Mutating an antibody Fv against ribosomal protein bS16

Target, bacterial small ribosomal subunit protein bS16: MVKIKLRRMGKKKEPSFRLIVIDGRKQPKSSYIESLGYYNPRSEKENLSVDMERLEYWLRNGAQPTESVKNLINKLKSKEVTQ

Starting Fv, numbered sequentially along each chain: VH: QVQLQQSGAELVKPGASVKLSCKASGYSITRYYIYWVKQRPGQGLEWIGEIATRRETTNFNEKFKSKATLTVDKSSSTAYMQLSSLTSEDSAVYYCTRSYTLDYWGQGTLVTVSA VL: DIQMTQSPASLSVSVGETVTITCRASENIHKDLAWYQQKQGKSPQLLVYAADTLADGVPSRFSGSGSGTQYSLKINSLQSEDFGSYYCQHWYKDSMTFGGGTKLEIK

This is the structural model for those sequences.
Amino acid sequence: MVKIKLRRMGKKKEPSFRLIVIDGRKQPKSSYIESLGYYNPRSEKENLSVDMERLEYWLRNGAQPTESVKNLINKLKSKEVTQ
Amino acid sequence: QVQLQQSGAELVKPGASVKLSCKASGYSITRYYIYWVKQRPGQGLEWIGEIATRRETTNFNEKFKSKATLTVDKSSSTAYMQLSSLTSEDSAVYYCTRSYTLDYWGQGTLVTVSA
Amino acid sequence: DIQMTQSPASLSVSVGETVTITCRASENIHKDLAWYQQKQGKSPQLLVYAADTLADGVPSRFSGSGSGTQYSLKINSLQSEDFGSYYCQHWYKDSMTFGGGTKLEIK
């Protein structure tokens, strides 16, 4: 089962995340299938960079997003509305 | 506010072609696929196809592969669907909608094919 | 292609009643199922995605459930604005399929 996850990369006070597609049957530390982008919640500039076309490709092909990824997608859509 | 604004109603003759437009505002059109859906009067919803707006690649319901052509003009933030060789079976409301969740829909364009 | 069988095709109910609409897939669709509401003369509106996740702004009287091949949309304490047509939708790989629809009419 293919999953879409946020992988933590940064330190406790400076969180940095990579949005990845990974084979859920493989070991948790294994390399990912594809990187879709990053999320740095504390940065005011370029804090979120996601290849939405590739994200959409994986979602429509049955990849399972984690709850944190679902929340990120909702945040992206909310940001569009408030702009 | 995200909005998909579709072109106005069309009255066309059998055998003709028509090009419907779907203008996106409130977001960058290249961030999400645009999907097209057909609804005949009093009938259900039928998927026609979609366009990956950044790459401009398309995928179609087999039933519509020879009927519909999908394009996008990034500079005007507008997606297009051309329907060719029209028959009475093509009389319907046509919707554009975005993203795999189909979270925003245009208001629909009525196409009437009449001799 | 995956077949989606939606039932009932129509239903006549009163305000305040509880309604359940079902959608059955010809094979396991792994909760990749959405529900839409279409009021007469209007475009469809998303209610539920991923089988059980309520879309933003949708009243809590709506809920989705199911897994495998069988899914349901439940409307508790029906309101007058809830009348219209309801569609399930599956999105799996290269295919998108809508159910046949359920017309919800006032009794």

All structures and binding outcomes here are computed predictions, not measurements.

Mutant 1. VH Tyr33→Phe accompanies VH Thr101→Glu. Tyr33 rests on target Glu53 and Glu56, and Thr101 hydrogen-bonds to target Lys77. The pair is predicted to bind better and becomes the running best. Phe33 keeps the packing and adds a backbone hydrogen bond to Glu56, while Glu101 forms a salt bridge with Lys77. Charge pairing plausibly helps, though neither mutation is tested alone.

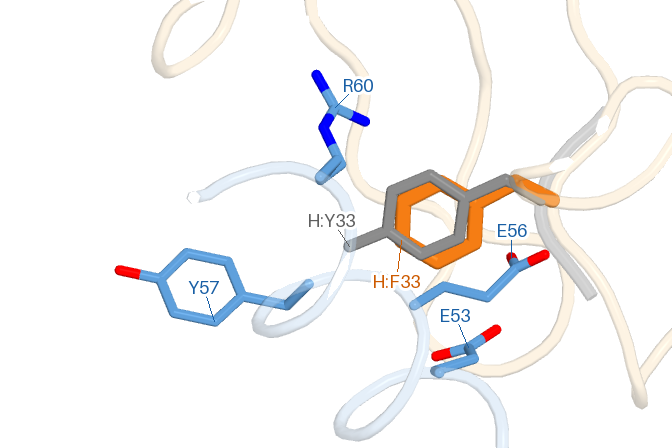
VH Tyr33→Phe (old side chain gray, new orange) beside target Glu53, Glu56, Tyr57 and Arg60 (blue). Dashes in these pictures mark polar contacts in a single prediction; the text counts only contacts that most of the models share.

Mutant 2. VH Arg98→Asn comes with VL Thr53→Trp. Arg98 forms a salt bridge with target Glu80; Thr53 has no consistent contact. The mutant comes out far behind in the prediction and is dropped. No reliable binding mode emerges, so the lost charge and added bulk are only suspects.

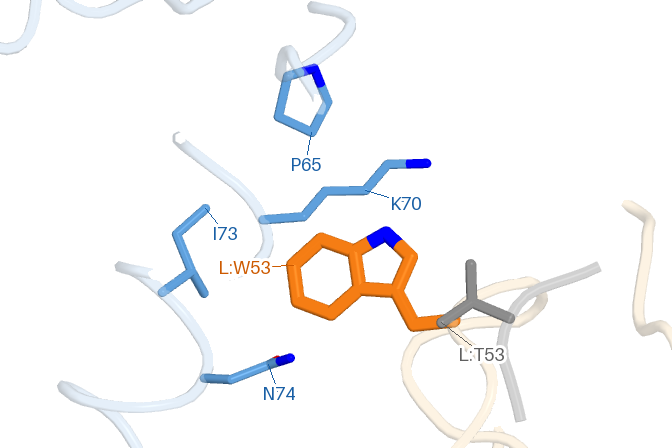
VL Thr53→Trp with target Pro65, Lys70, Ile73 and Asn74.

Mutant 3. VH Ser28→Tyr changes a CDR-H1 residue with no regular target partner. It is expected to enhance affinity and is kept. Tyr28 lies against target Gln83, suggesting that the larger ring reaches the C-terminal tail where serine cannot, although VH Tyr32 and Ser99 lose contacts with target Lys77.

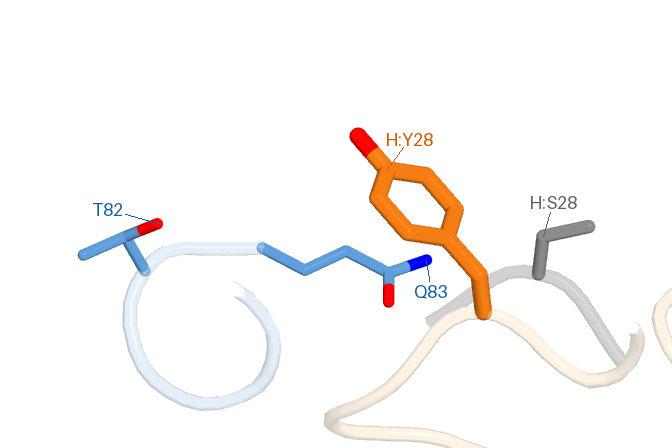
VH Ser28→Tyr with target Thr82 and Gln83.

Mutant 4. VH Tyr28→Thr and VH Arg31→Lys alter residues touching target Gln83 and Met52, respectively. Predicted binding is far worse, and the running best stands. The complex is too uncertain to read, but losing the ring at position 28 may contribute.

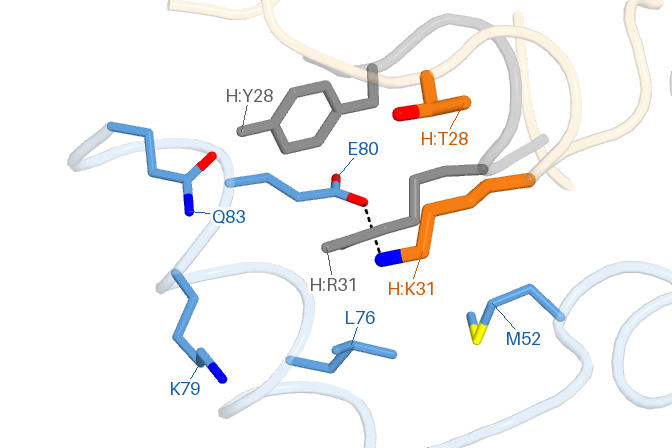
VH Tyr28→Thr and Arg31→Lys with target Met52, Leu76, Glu80 and Gln83.

Mutant 5. VH Arg55→Gln is paired with VH Tyr100→Asp. Arg55 forms salt bridges with target Asp51 and Glu53, and Tyr100 lies across target Glu56, Leu59 and Arg60. The mutations are expected to reduce affinity sharply and are discarded. The Fv cannot be placed with confidence. Removing a positive charge and trading a ring for a negative one probably suits this acidic stretch poorly.

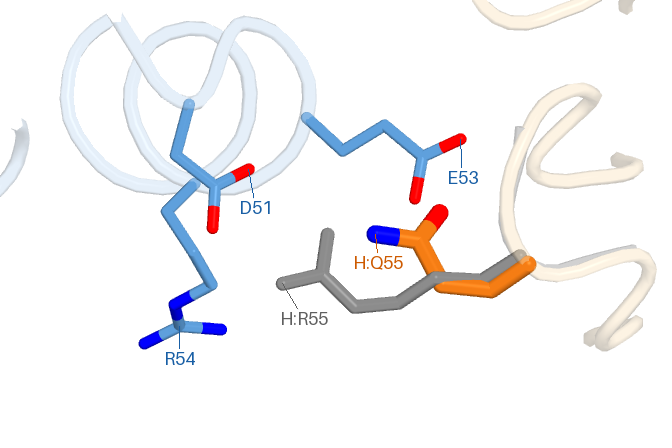
VH Arg55→Gln, overlaid on the earlier pose, with target Asp51, Glu53 and Arg54.

Mutant 6. VH Arg31→Lys returns, now with VH Tyr100→Trp. Arg31 touches target Met52, and Tyr100 covers target Glu56, Leu59 and Arg60. This mutant comes out ahead in the prediction and becomes the running best. Lys31 keeps Met52, hydrogen-bonds to the backbone of target Leu76 and pairs with target Glu80. Trp100 extends from Glu56 and Leu59 to target Ile73 and Lys77, so the larger ring may help by spanning two helices. Lysine is evidently tolerated at 31, which points toward Thr28 as the problem in mutant 4.

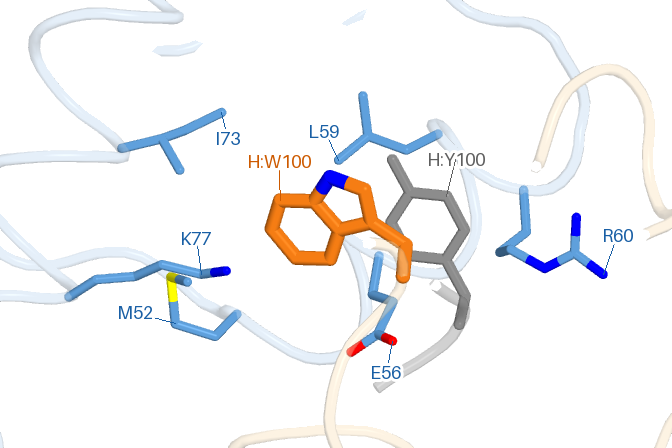
VH Tyr100→Trp with target Glu56, Leu59, Arg60, Ile73 and Lys77.

Mutant 7. The mutations are VH Gly26→Arg and VL Asp32→Gly. Gly26 has no stable contact, while Asp32 hydrogen-bonds to target Gln64. The mutant is predicted to bind much worse and is set aside. Arg26 only grazes target Glu80, Gly32 loses the Gln64 bond, and VH Phe33 and Tyr35 lose some packing. New VL contacts with target Arg60 apparently do not compensate.

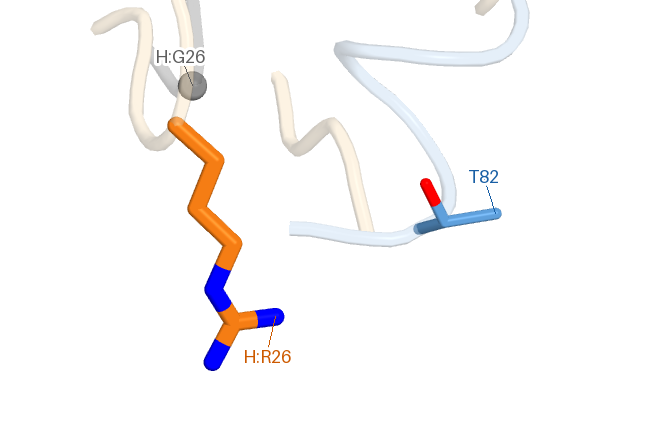
VH Gly26→Arg with target Thr82.

Mutant 8. VH Tyr35→Thr replaces a residue that hydrogen-bonds to target Glu56 and leans on target Arg60. A large drop in affinity is predicted, so tyrosine stays. There is no dependable structure, but threonine is probably too short to put its hydroxyl in the same place, and it offers no ring to Arg60.

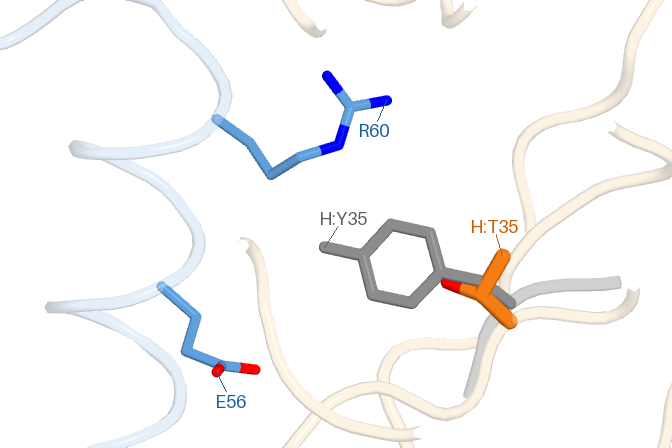
VH Tyr35→Thr with target Glu56 and Arg60.

Mutant 9. VH Phe33→His joins VH Arg54→His. Phe33 sits against target Glu53, Glu56 and Tyr57, and VH Arg54 forms salt bridges with target Asp51 and Glu53. The prediction puts the pair far behind, and neither is kept. The arrangement is unresolved; polar, mostly neutral histidine may substitute poorly for the ring, the charge or both.

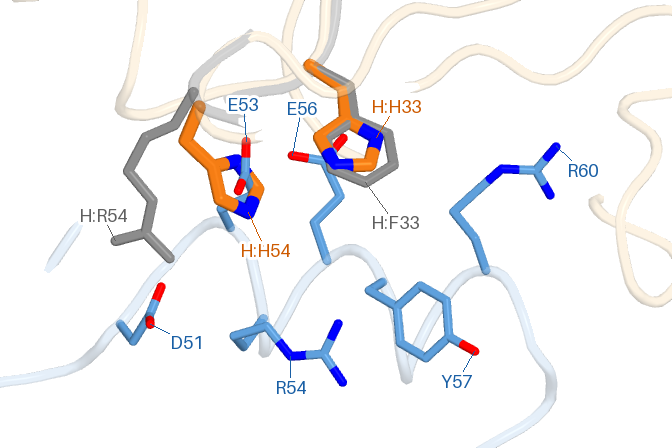
VH Phe33→His and Arg54→His, overlaid on the earlier pose, with target Asp51, Glu53, Glu56 and Tyr57.

Mutant 10. VH Arg55→Leu is combined with VH Ser99→Ala. Arg55 contacts target Glu53, close to the like charge of target Arg54, and Ser99 here hydrogen-bonds to target Lys77. Affinity is expected to fall steeply, leaving the running best unchanged. No trustworthy complex results. Any relief of repulsion seems outweighed by losing polar groups that face charged partners.

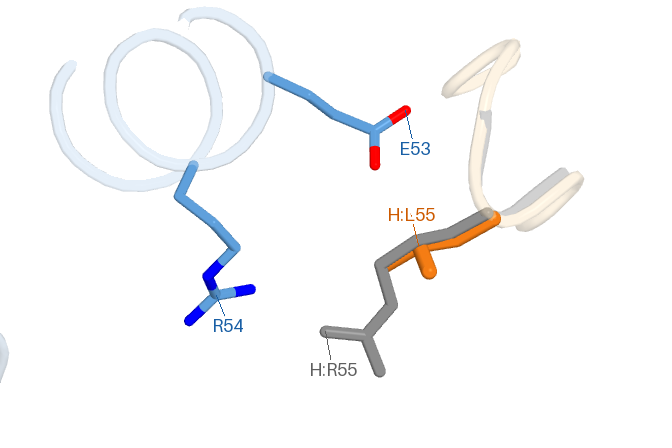
VH Arg55→Leu, overlaid on the earlier pose, with target Glu53 and Arg54.

Mutant 11. VH Arg54→Lys comes with VL Asp94→Gly. The arginine pairs with target Asp51 and Glu53, while Asp94 just brushes target Arg60 and Asn61. The mutant is predicted to bind better and takes over as the running best. Lys54 keeps a backbone hydrogen bond to Glu53 but neither salt bridge. Gly94 hydrogen-bonds to Arg60 through its backbone, and VL His30 gains contact with target Met1. Glycine's flexibility may let CDR-L3 settle closer, though its effect is not isolated.

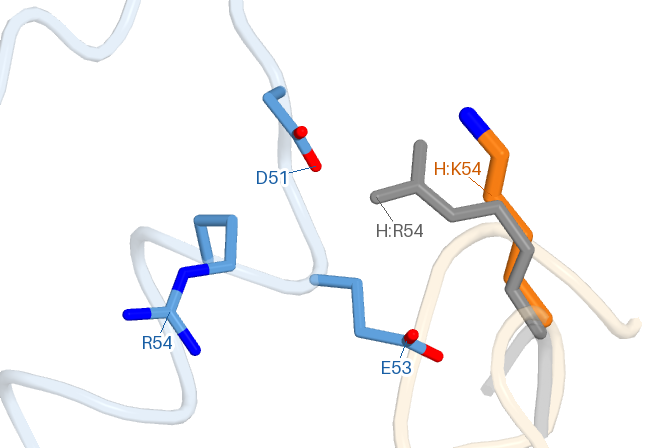
VH Arg54→Lys with target Asp51, Glu53 and Arg54.

Mutant 12. VH Glu101→Thr accompanies VL Trp91→Tyr. Glu101 forms a salt bridge with target Lys77, and the Trp91 backbone bonds to target Arg60. The mutant comes out behind in the prediction and is dropped. Tyr91 retains the backbone bond, while Thr101 touches and hydrogen-bonds to Lys77. Some CDR-H1 contacts disappear, including VH Tyr28 with target Gln83. Together with mutant 1, this suggests that a negative charge helps at VH 101.

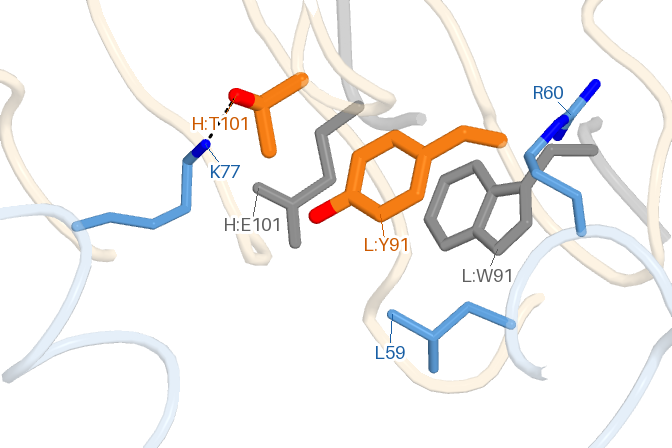
VL Trp91→Tyr and VH Glu101→Thr with target Leu59, Arg60 and Lys77.

Mutant 13. The mutations are VH Ala52→Phe and VL Ser95→Pro. Ala52 lies against target Glu53, and the Ser95 backbone bonds to target Arg60. Binding is predicted to be far worse, and both are rejected. Without a credible structure the cause is uncertain: phenylalanine may crowd Glu53, or proline may distort CDR-L3.

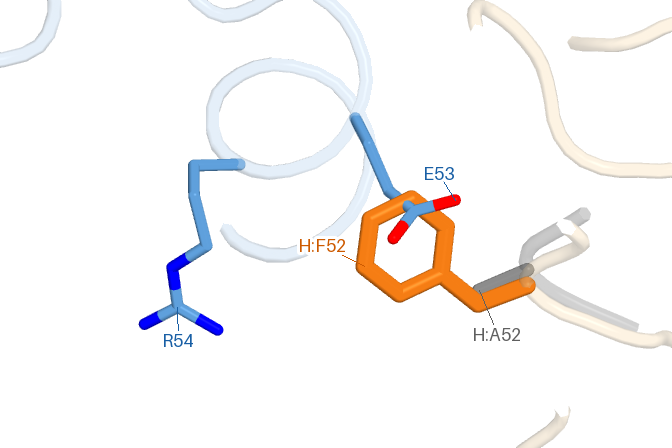
VH Ala52→Phe, overlaid on the earlier pose, with target Glu53 and Arg54.

Mutant 14. VH Gly26→Leu is paired with VH Lys31→Arg. Gly26 skims the target's tail, and Lys31 contacts target Met52, Leu76 and Glu80. Predicted binding is about level, so the running best remains. Leu26 makes only glancing contact, and Arg31 keeps Met52 and Leu76 without the Glu80 salt bridge. Either basic residue seems acceptable, hinting that Trp100 matters more in mutant 6.

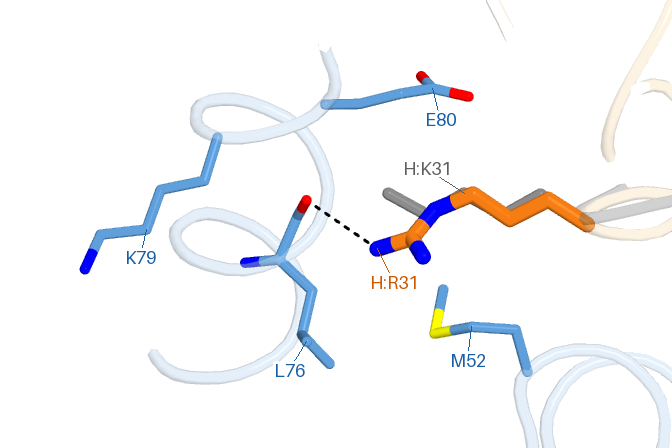
VH Lys31→Arg with target Met52, Leu76, Lys79 and Glu80.

Mutant 15. VH Tyr27→Leu joins VL Trp91→Asp. Tyr27 lightly touches target Glu80, Val81 and Gln83, and Trp91 makes its backbone bond to target Arg60. The pair is expected to reduce affinity greatly and is not kept. The Fv finds no convincing placement, despite a negative charge that might suit Arg60. One or both rings may support the shape of their loops.

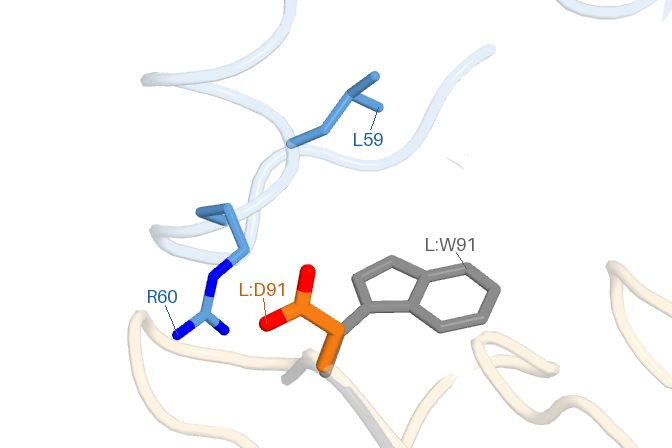
VL Trp91→Asp, overlaid on the earlier pose, with target Leu59 and Arg60.

Mutant 16. VH Tyr27→Met comes with VH Arg55→Asn. Tyr27 grazes the target's tail, while Arg55 pairs with target Asp51 and Glu53. The mutant falls far behind in the prediction and is discarded. Its contacts cannot be assigned reliably. Glutamine, leucine and asparagine at VH 55 all accompany large losses, implicating the missing charge, although each comes with a second mutation.

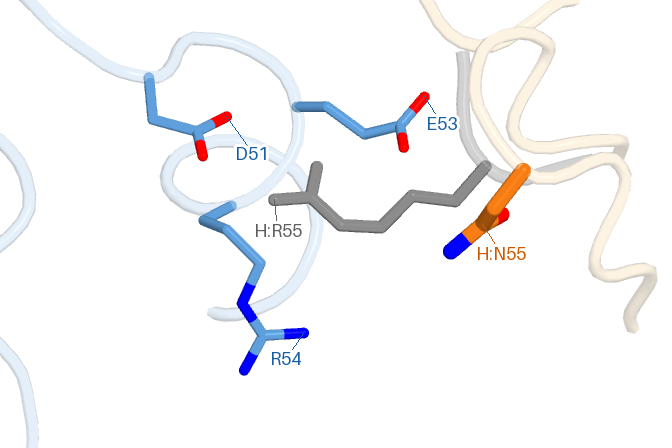
VH Arg55→Asn, overlaid on the earlier pose, with target Asp51, Glu53 and Arg54.

Mutant 17. VH Lys54→Leu and VL Ser95→Arg replace residues whose backbones bond to target Glu53 and Arg60, respectively. The mutant is predicted to bind far worse, and the running best holds. The Fv shifts, neither new residue keeps a consistent contact, and VH Ala52, Arg55 and Trp100 lose some packing. Lost attraction near Glu53 or repulsion near Arg60 could be responsible.

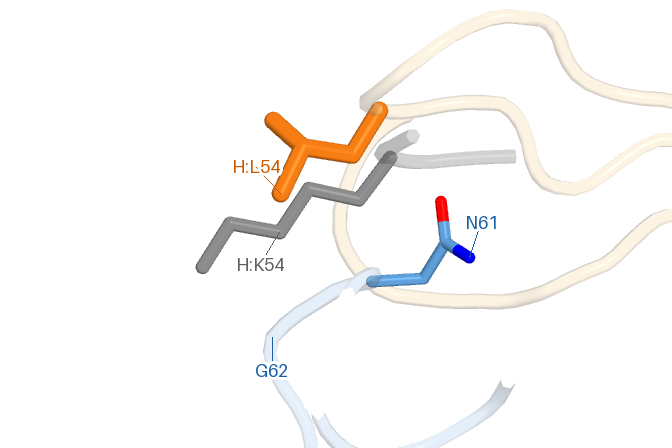
VH Lys54→Leu, with the earlier binder overlaid on the new pose, and target Asn61 and Gly62.

The best design overall is mutant 11, which has a confidently modelled interface and is predicted to bind far better than the start. It carries VH Ser28→Tyr, Arg31→Lys, Tyr33→Phe, Arg54→Lys, Tyr100→Trp and Thr101→Glu, plus VL Asp94→Gly.

Final Fv: VH: QVQLQQSGAELVKPGASVKLSCKASGYYITKYFIYWVKQRPGQGLEWIGEIATKRETTNFNEKFKSKATLTVDKSSSTAYMQLSSLTSEDSAVYYCTRSWELDYWGQGTLVTVSA VL: DIQMTQSPASLSVSVGETVTITCRASENIHKDLAWYQQKQGKSPQLLVYAADTLADGVPSRFSGSGSGTQYSLKINSLQSEDFGSYYCQHWYKGSMTFGGGTKLEIK

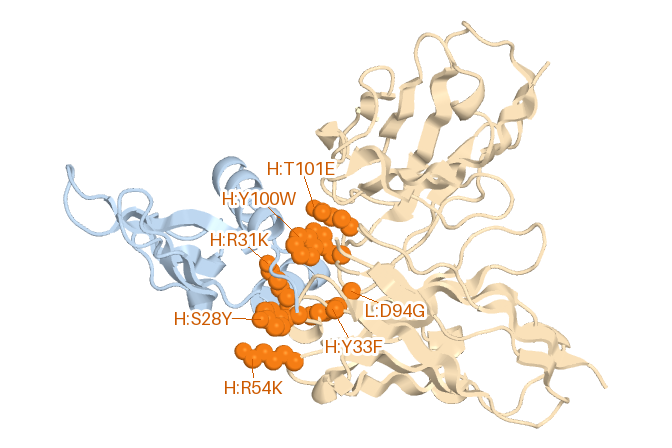
The final complex, with the target pale blue, the binder pale orange and side chains that differ from the start as orange spheres.

The predictions favor aromatic packing on the target's helices, flanked by complementary charges. VH Phe33, Tyr35 and Trp100 cover the target surface from Glu53 to Arg60, and VH Tyr28 reaches the tail; only Tyr28 and Tyr35 are supported by single mutations. Basic residues are favored at VH 54 and 55 near target Asp51 and Glu53, and at VH 31 and 98 near target Glu80. Acidic residues at VH 101 and 103 meet target Lys77. In VL, Asp32 hydrogen-bonds to target Gln64, while Trp91, Gly94 and Ser95 hold target Arg60 through their backbones.

Mostly on the evidence of paired mutations, the predictions disfavor neutralizing VH 54, 55 or 98, removing the rings at VH 27, 28, 35 and 100 or VL 91, adding bulk at VH 52, and placing proline or arginine at VL 95.